# Minibinder design against Retrotransposon Gag-like protein 8

The target is Retrotransposon Gag-like protein 8 from Laurasiatheria.

Target sequence: MDGRVQLIKALLALPIRPQTRRWRNPIPFPETFDGDTDRLPEFIVQTGAYMLVDENLFTNDALKVTFLITRMTGPALQWVIPYIRKQSPLLNDYRGFLAEMKRVFGWVEDEDF

Starting binder: SPPPTKDELLNDALMVAKMIARFMVYNELDDEEMRKRMIRYIEEMGLPDKELARRAIRIIREGKSMEEVLEKSKRYIEEYVEEVLAQ

All structures and effects on binding described here are computed predictions, with no experiment to confirm them.

## The first helix and its adjoining loop

The first variant makes the change K18->L in the binder's first helix. The lysine lies against target L11 and L77 and hydrogen bonds to the backbone of target T70 and M72. The variant scores far below the starting design, which remains the running best. Leucine touches target L11 and I69, and contacts elsewhere rearrange. The likely cost is the lysine's amino group, which can donate hydrogen bonds to backbone carbonyls as no hydrocarbon side chain can.

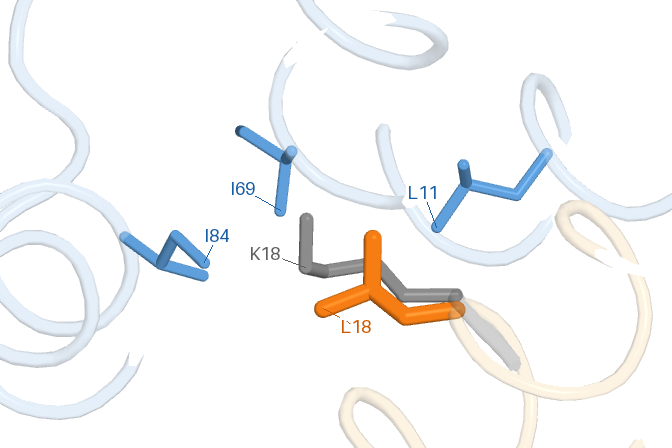
K18->L beside target L11, I69 and I84, with the old side chain in gray, the new one in orange and target residues in blue. Each close-up shows one of several predicted models, with close polar atoms joined by dashes; the text goes by what most predictions agree on, which may be fewer bonds.

I20->T replaces a first-helix isoleucine that rests against target L12. It scores about level with the running best and is not kept. Threonine makes no lasting contact with the target, which suggests that this contact with L12 contributes little.

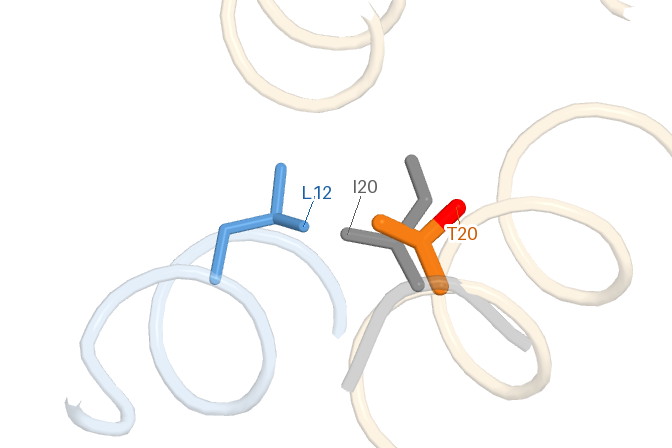
I20->T next to target L12.

Near the start of the same helix, D7->N alters a residue that forms a salt bridge and a backbone hydrogen bond with target R4. The result scores below the running best. Asparagine keeps the backbone bond but trades the salt bridge for a neutral hydrogen bond, so the negative charge probably matters.

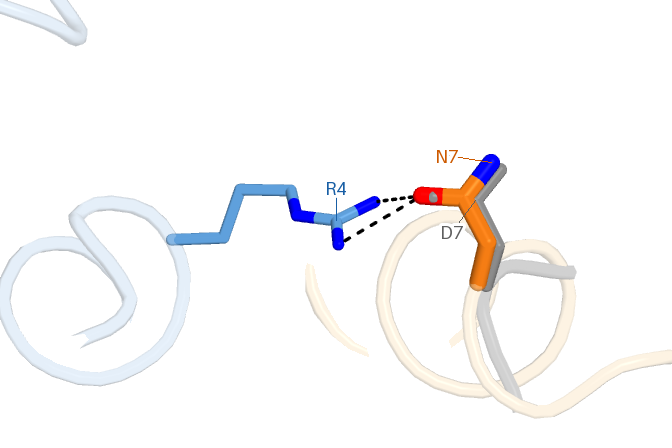
D7->N with target R4.

One variant combines N11->M, K18->M, N27->T and I60->V. Binder N11 hydrogen bonds to target R4, K18 bonds to the target backbone, loop residue N27 touches target R17, and I60 in the third helix has no stable target contact. Together the changes score far below the running best. Both methionines only graze the target, T27 still meets target R17, and V60 stays out of contact. Losing the lysine's hydrogen bonds is a plausible cause, although the effects cannot be separated.

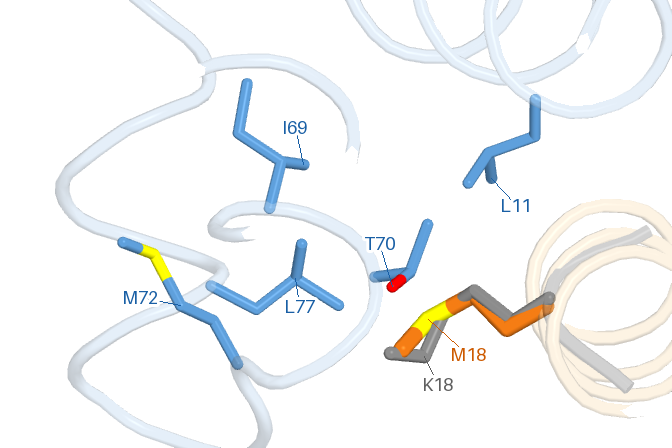
K18->M among target L11, I69, T70, M72 and L77.

N27->I changes only the binder's loop asparagine beside target R17. This scores far below the running best. The model cannot place the binder reliably, so there are no new contacts to interpret. One possibility is that isoleucine suits the local backbone shape poorly.

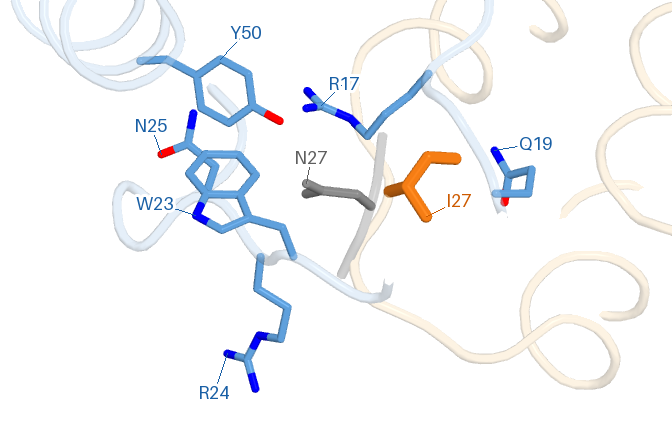
N27->I near target R17, Q19, W23 and Y50.

## The helix face along the target's hydrophobic surface

Binder L14 sits against target R4, L7 and I8, and L14->S gives it a small polar side chain. The variant scores far below the running best. No dependable arrangement of the complex emerges, probably because serine cannot cover the nonpolar surface that leucine buries.

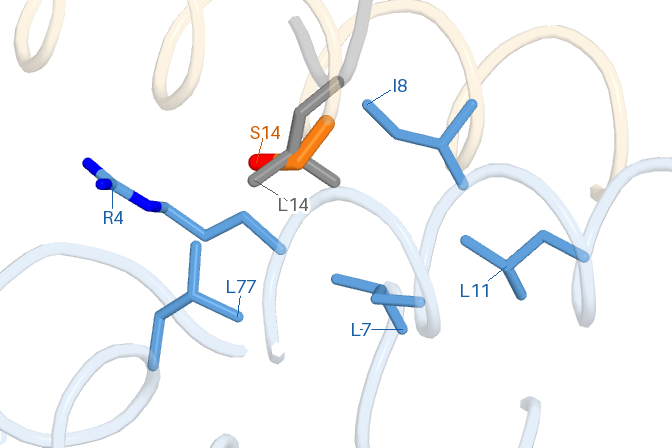
L14->S with target R4, L7, I8, L11 and L77.

K18->Y puts an aromatic ring in place of the binder lysine that bonds to the backbone of target T70 and M72. It scores far below the running best. The binder shifts, and tyrosine lies against target L11, T66 and T70 without those hydrogen bonds. As with leucine and methionine, nonpolar contact seems a poor substitute for the amino group.

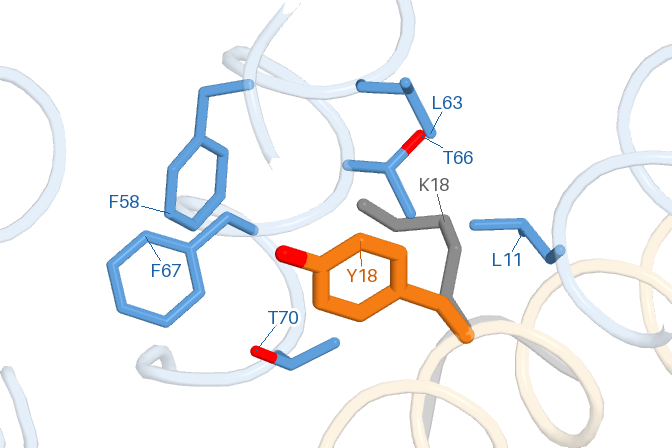
K18->Y near target L11, T66, F67 and T70.

R22->W replaces a binder arginine that touches target F29 and lies close to the positive charge of target R71. The design scores far below the running best. Tryptophan still meets F29, but binder K18, N27 and M66 lose contact with target L77, R17 and Q19, respectively. The bulky ring may disturb the fit enough to outweigh any relief from charge repulsion.

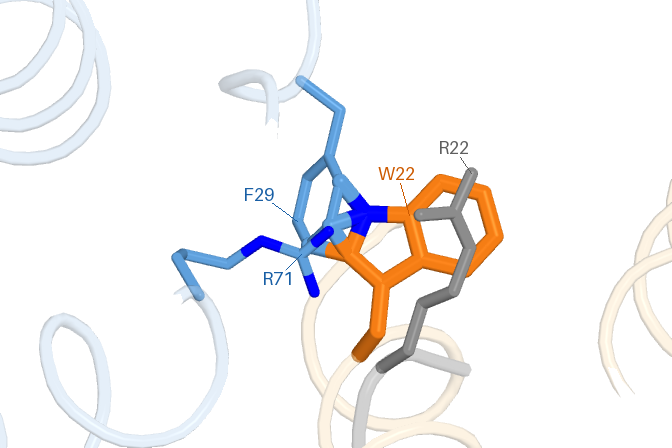
R22->W beside target F29 and R71.

At the end of the binder's first helix, V25->Q changes a residue nestled against target F29, L57 and F67. This variant scores below the running best. Q25 makes backbone hydrogen bonds to target R17 and Y50 but gives up the hydrophobic contacts, suggesting that this patch prefers a nonpolar partner.

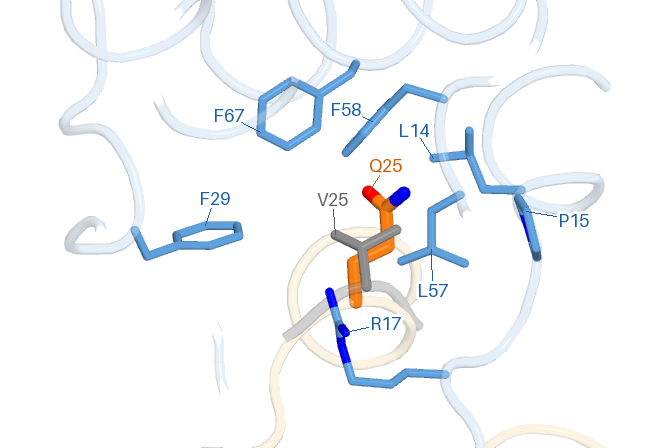
V25->Q among target R17, F29, L57 and F67.

A17->R introduces a long, charged side chain where the binder's alanine meets target I8 and L12. It scores far below the running best, and the binder's placement becomes uncertain. Arginine probably finds too little room here, and its charge is ill suited to these aliphatic neighbors.

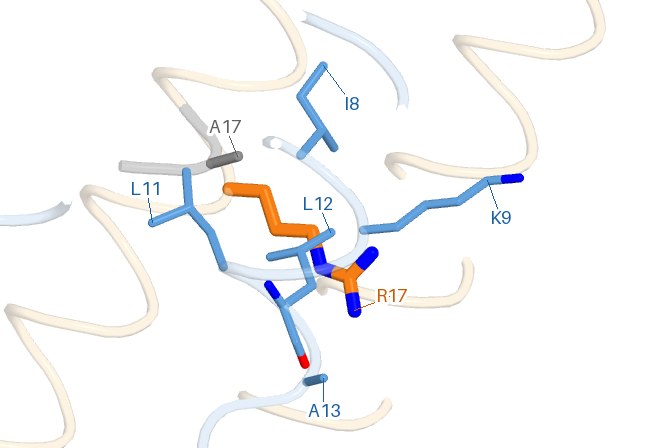
A17->R near target I8, K9, L11 and L12.

## The end of the first helix and the loop

N27->L places leucine at the binder's loop position next to target R17. The variant scores far below the running best. As with isoleucine, the model settles on no trustworthy complex, so contacts offer no explanation. Simply adding hydrophobic bulk does not appear to suit this loop.

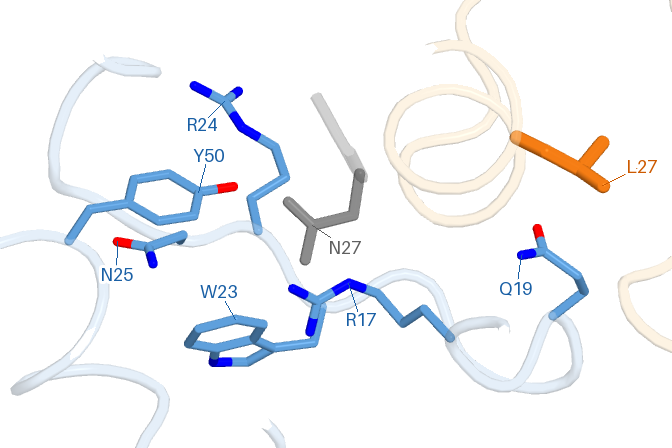
N27->L near target R17, Q19, W23 and Y50.

Binder A21 touches target L11, and A21->E makes it longer and acidic. This scores far below the running best. The binding geometry is left unresolved, but a likely problem is that a carboxylate is pushed into a tight, largely nonpolar space.

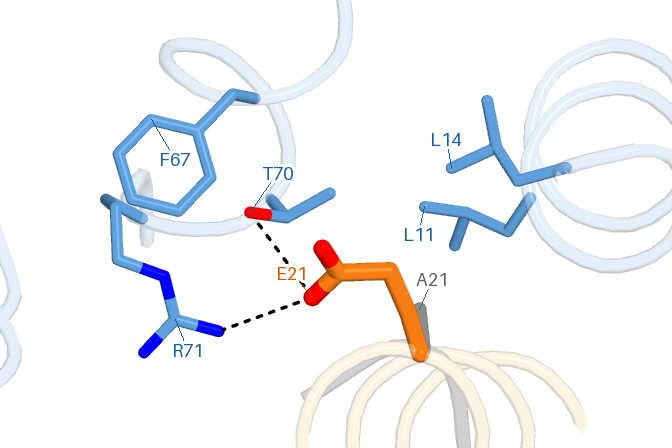
A21->E with target L11, L14, F67, T70 and R71.

A21->K puts the opposite charge at the same site against target L11. It too scores far below the running best. The new lysine reaches target L11 and L14, while binder K18 loses its hydrogen bond to target T70 and its contact with L77. Since both charges fare badly, limited room may be the common cause.

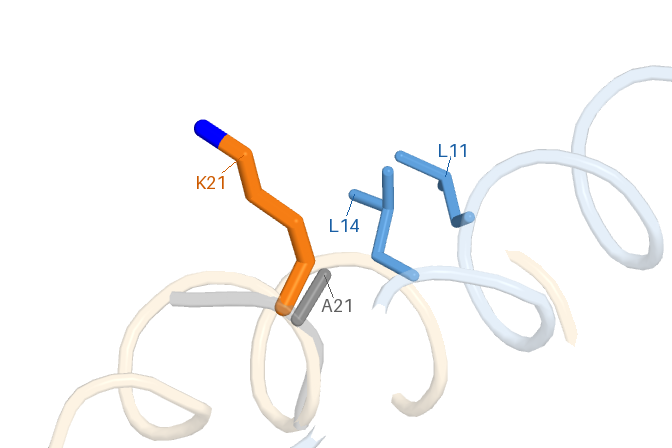
A21->K beside target L11 and L14.

The next variant combines A21->G, V25->L, Y26->H and E28->Q. Beforehand, binder A21 touches target L11, V25 meets target F29, L57 and F67, Y26 leans on target F29, and E28 only skims the target loop between R22 and F29. The combination scores above the running best and takes its place, carrying all four changes forward.

Binder L25 now contacts target L14, L57, F58 and F67, with a backbone hydrogen bond to Y50. Binder Q28 hydrogen bonds with target R24 and the backbone of N25, I27 and F29. H26 retains the contact with target F29, and G21 lightly brushes the target. Better filling of the hydrophobic patch and the new loop bonds could both help, but no single change can be credited.

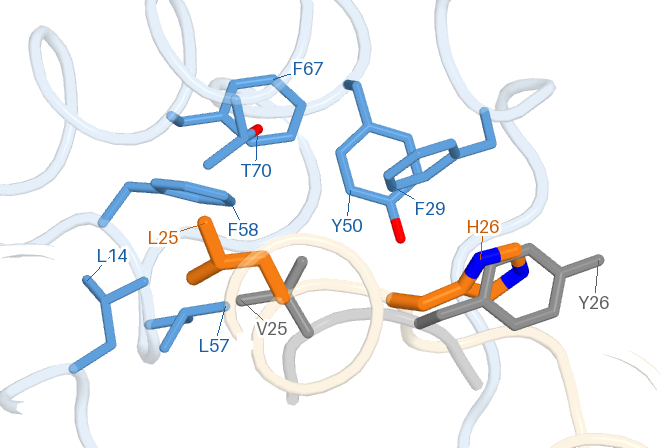
V25->L and Y26->H among target L14, F29, Y50, L57, F58 and F67.

## Contacts from target R4 to Q19

N11->D adds a negative charge to the binder residue that hydrogen bonds to target R4. The variant scores below the running best. Aspartate forms a salt bridge with R4, while binder R22 loses contact with target R71. These contacts do not readily explain the result, though the cost of stripping water from a carboxylate may exceed the gain from pairing it.

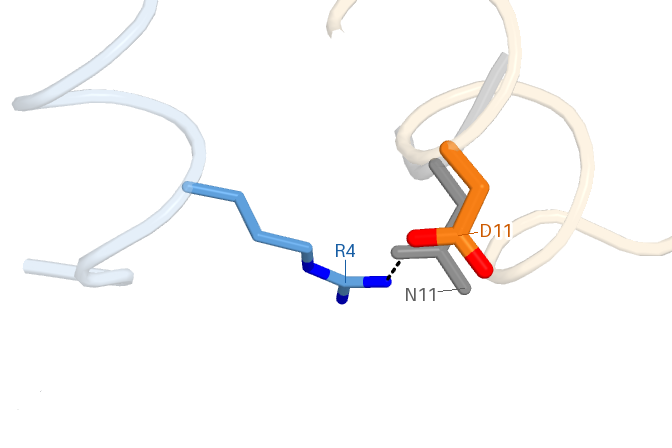
N11->D with target R4.

N27->P changes a binder loop residue that, in the running best, touches target W23 and makes backbone hydrogen bonds with target N25 and Y50. It scores above the running best and is carried forward. Proline lies against target R17 and Q19, binder M24 regains a backbone bond with target R17 and a contact with L12, and binder H26 hydrogen bonds to target Y50. Its ring may hold the loop in a favorable shape, which isoleucine and leucine would not enforce, although those were tried with the earlier loop sequence.

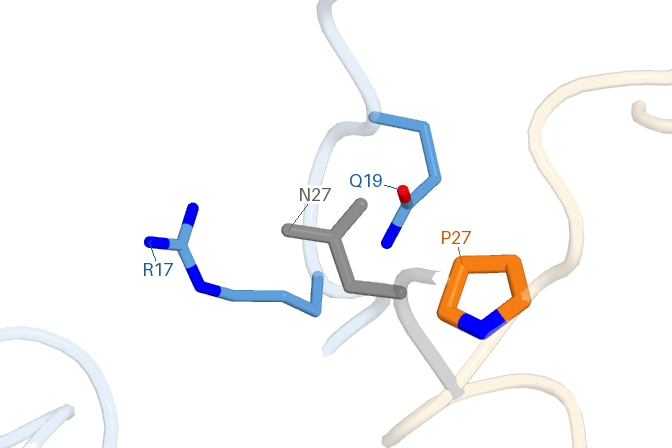
N27->P beside target R17 and Q19.

M24->V shortens a first-helix residue that contacts target L12, L14 and I16 and shares a backbone hydrogen bond with target R17. Scoring above the running best, this design replaces it. Valine keeps only the contacts with L14 and I16, but in the binder's fourth helix E71 now meets target I16 and K74 bonds to the backbone of target L12. The smaller side chain may let that helix settle closer.

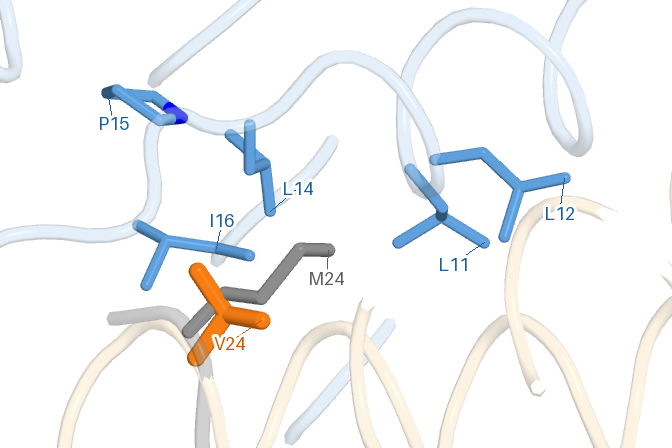
M24->V among target L11, L12, L14, P15 and I16.

A17->V enlarges the binder alanine that now sits against target I8, L11 and L12. The variant scores far below the running best. Valine touches the same residues, while other contacts shift and binder I20 parts from target L12. Taken with the arginine result, this suggests that the helices approach too closely here to accept much more than a methyl group.

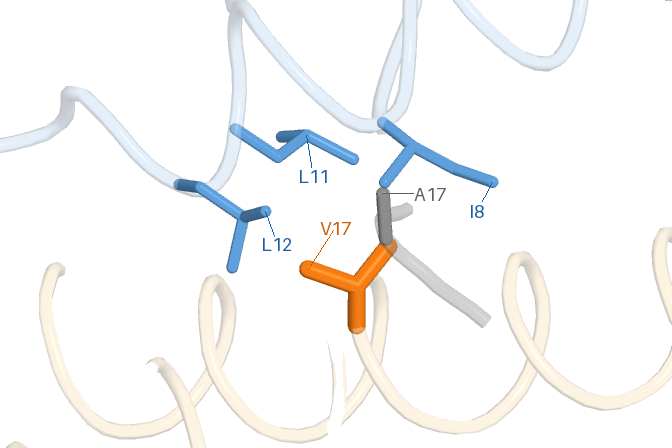
A17->V with target I8, L11 and L12.

## The whole interface

The best design overall is the one produced by M24->V, which also carries A21->G, V25->L, Y26->H, N27->P and E28->Q. It scores far above the starting design, and its interface is predicted with confidence.

Final binder: SPPPTKDELLNDALMVAKMIGRFVLHPQLDDEEMRKRMIRYIEEMGLPDKELARRAIRIIREGKSMEEVLEKSKRYIEEYVEEVLAQ

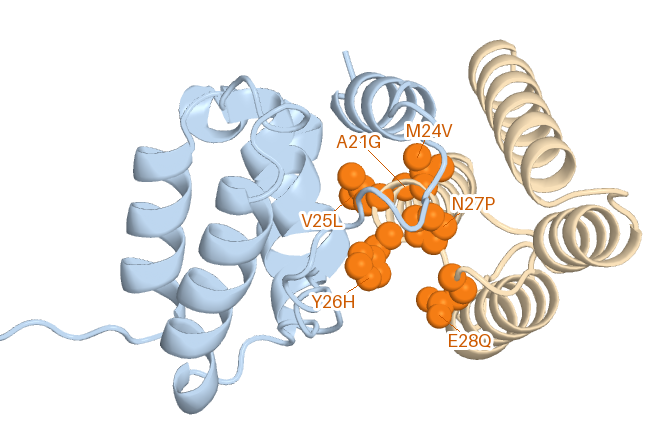
The final complex, with the target in pale blue, the binder in pale orange and side chains that differ from the start as orange spheres.

The predictions favor a binder whose first helix lays a closely fitted nonpolar face against the target, supported by the fourth helix along target V5, I8, L12 and I16. On that face they favor leucine at binder position 14, alanine at 17, a very small residue at 21, a compact valine at 24 and a hydrophobic side chain at 25, facing target F29 and F67. Position 20 appears more tolerant.

The favored polar anchors are binder K18, which bonds to the target backbone around T70 and M72, and binder D7, which pairs with target R4. In the binder's loop, proline is preferred at 27, at least alongside L25, H26 and Q28.

The models argue against added bulk at binder positions 17 and 21, polar side chains at 14 and 25, and hydrophobic or aromatic replacements for K18. They also disfavor isoleucine or leucine at 27, tryptophan at 22 and aspartate at 11, even though the last two appear to improve the charge match with the target.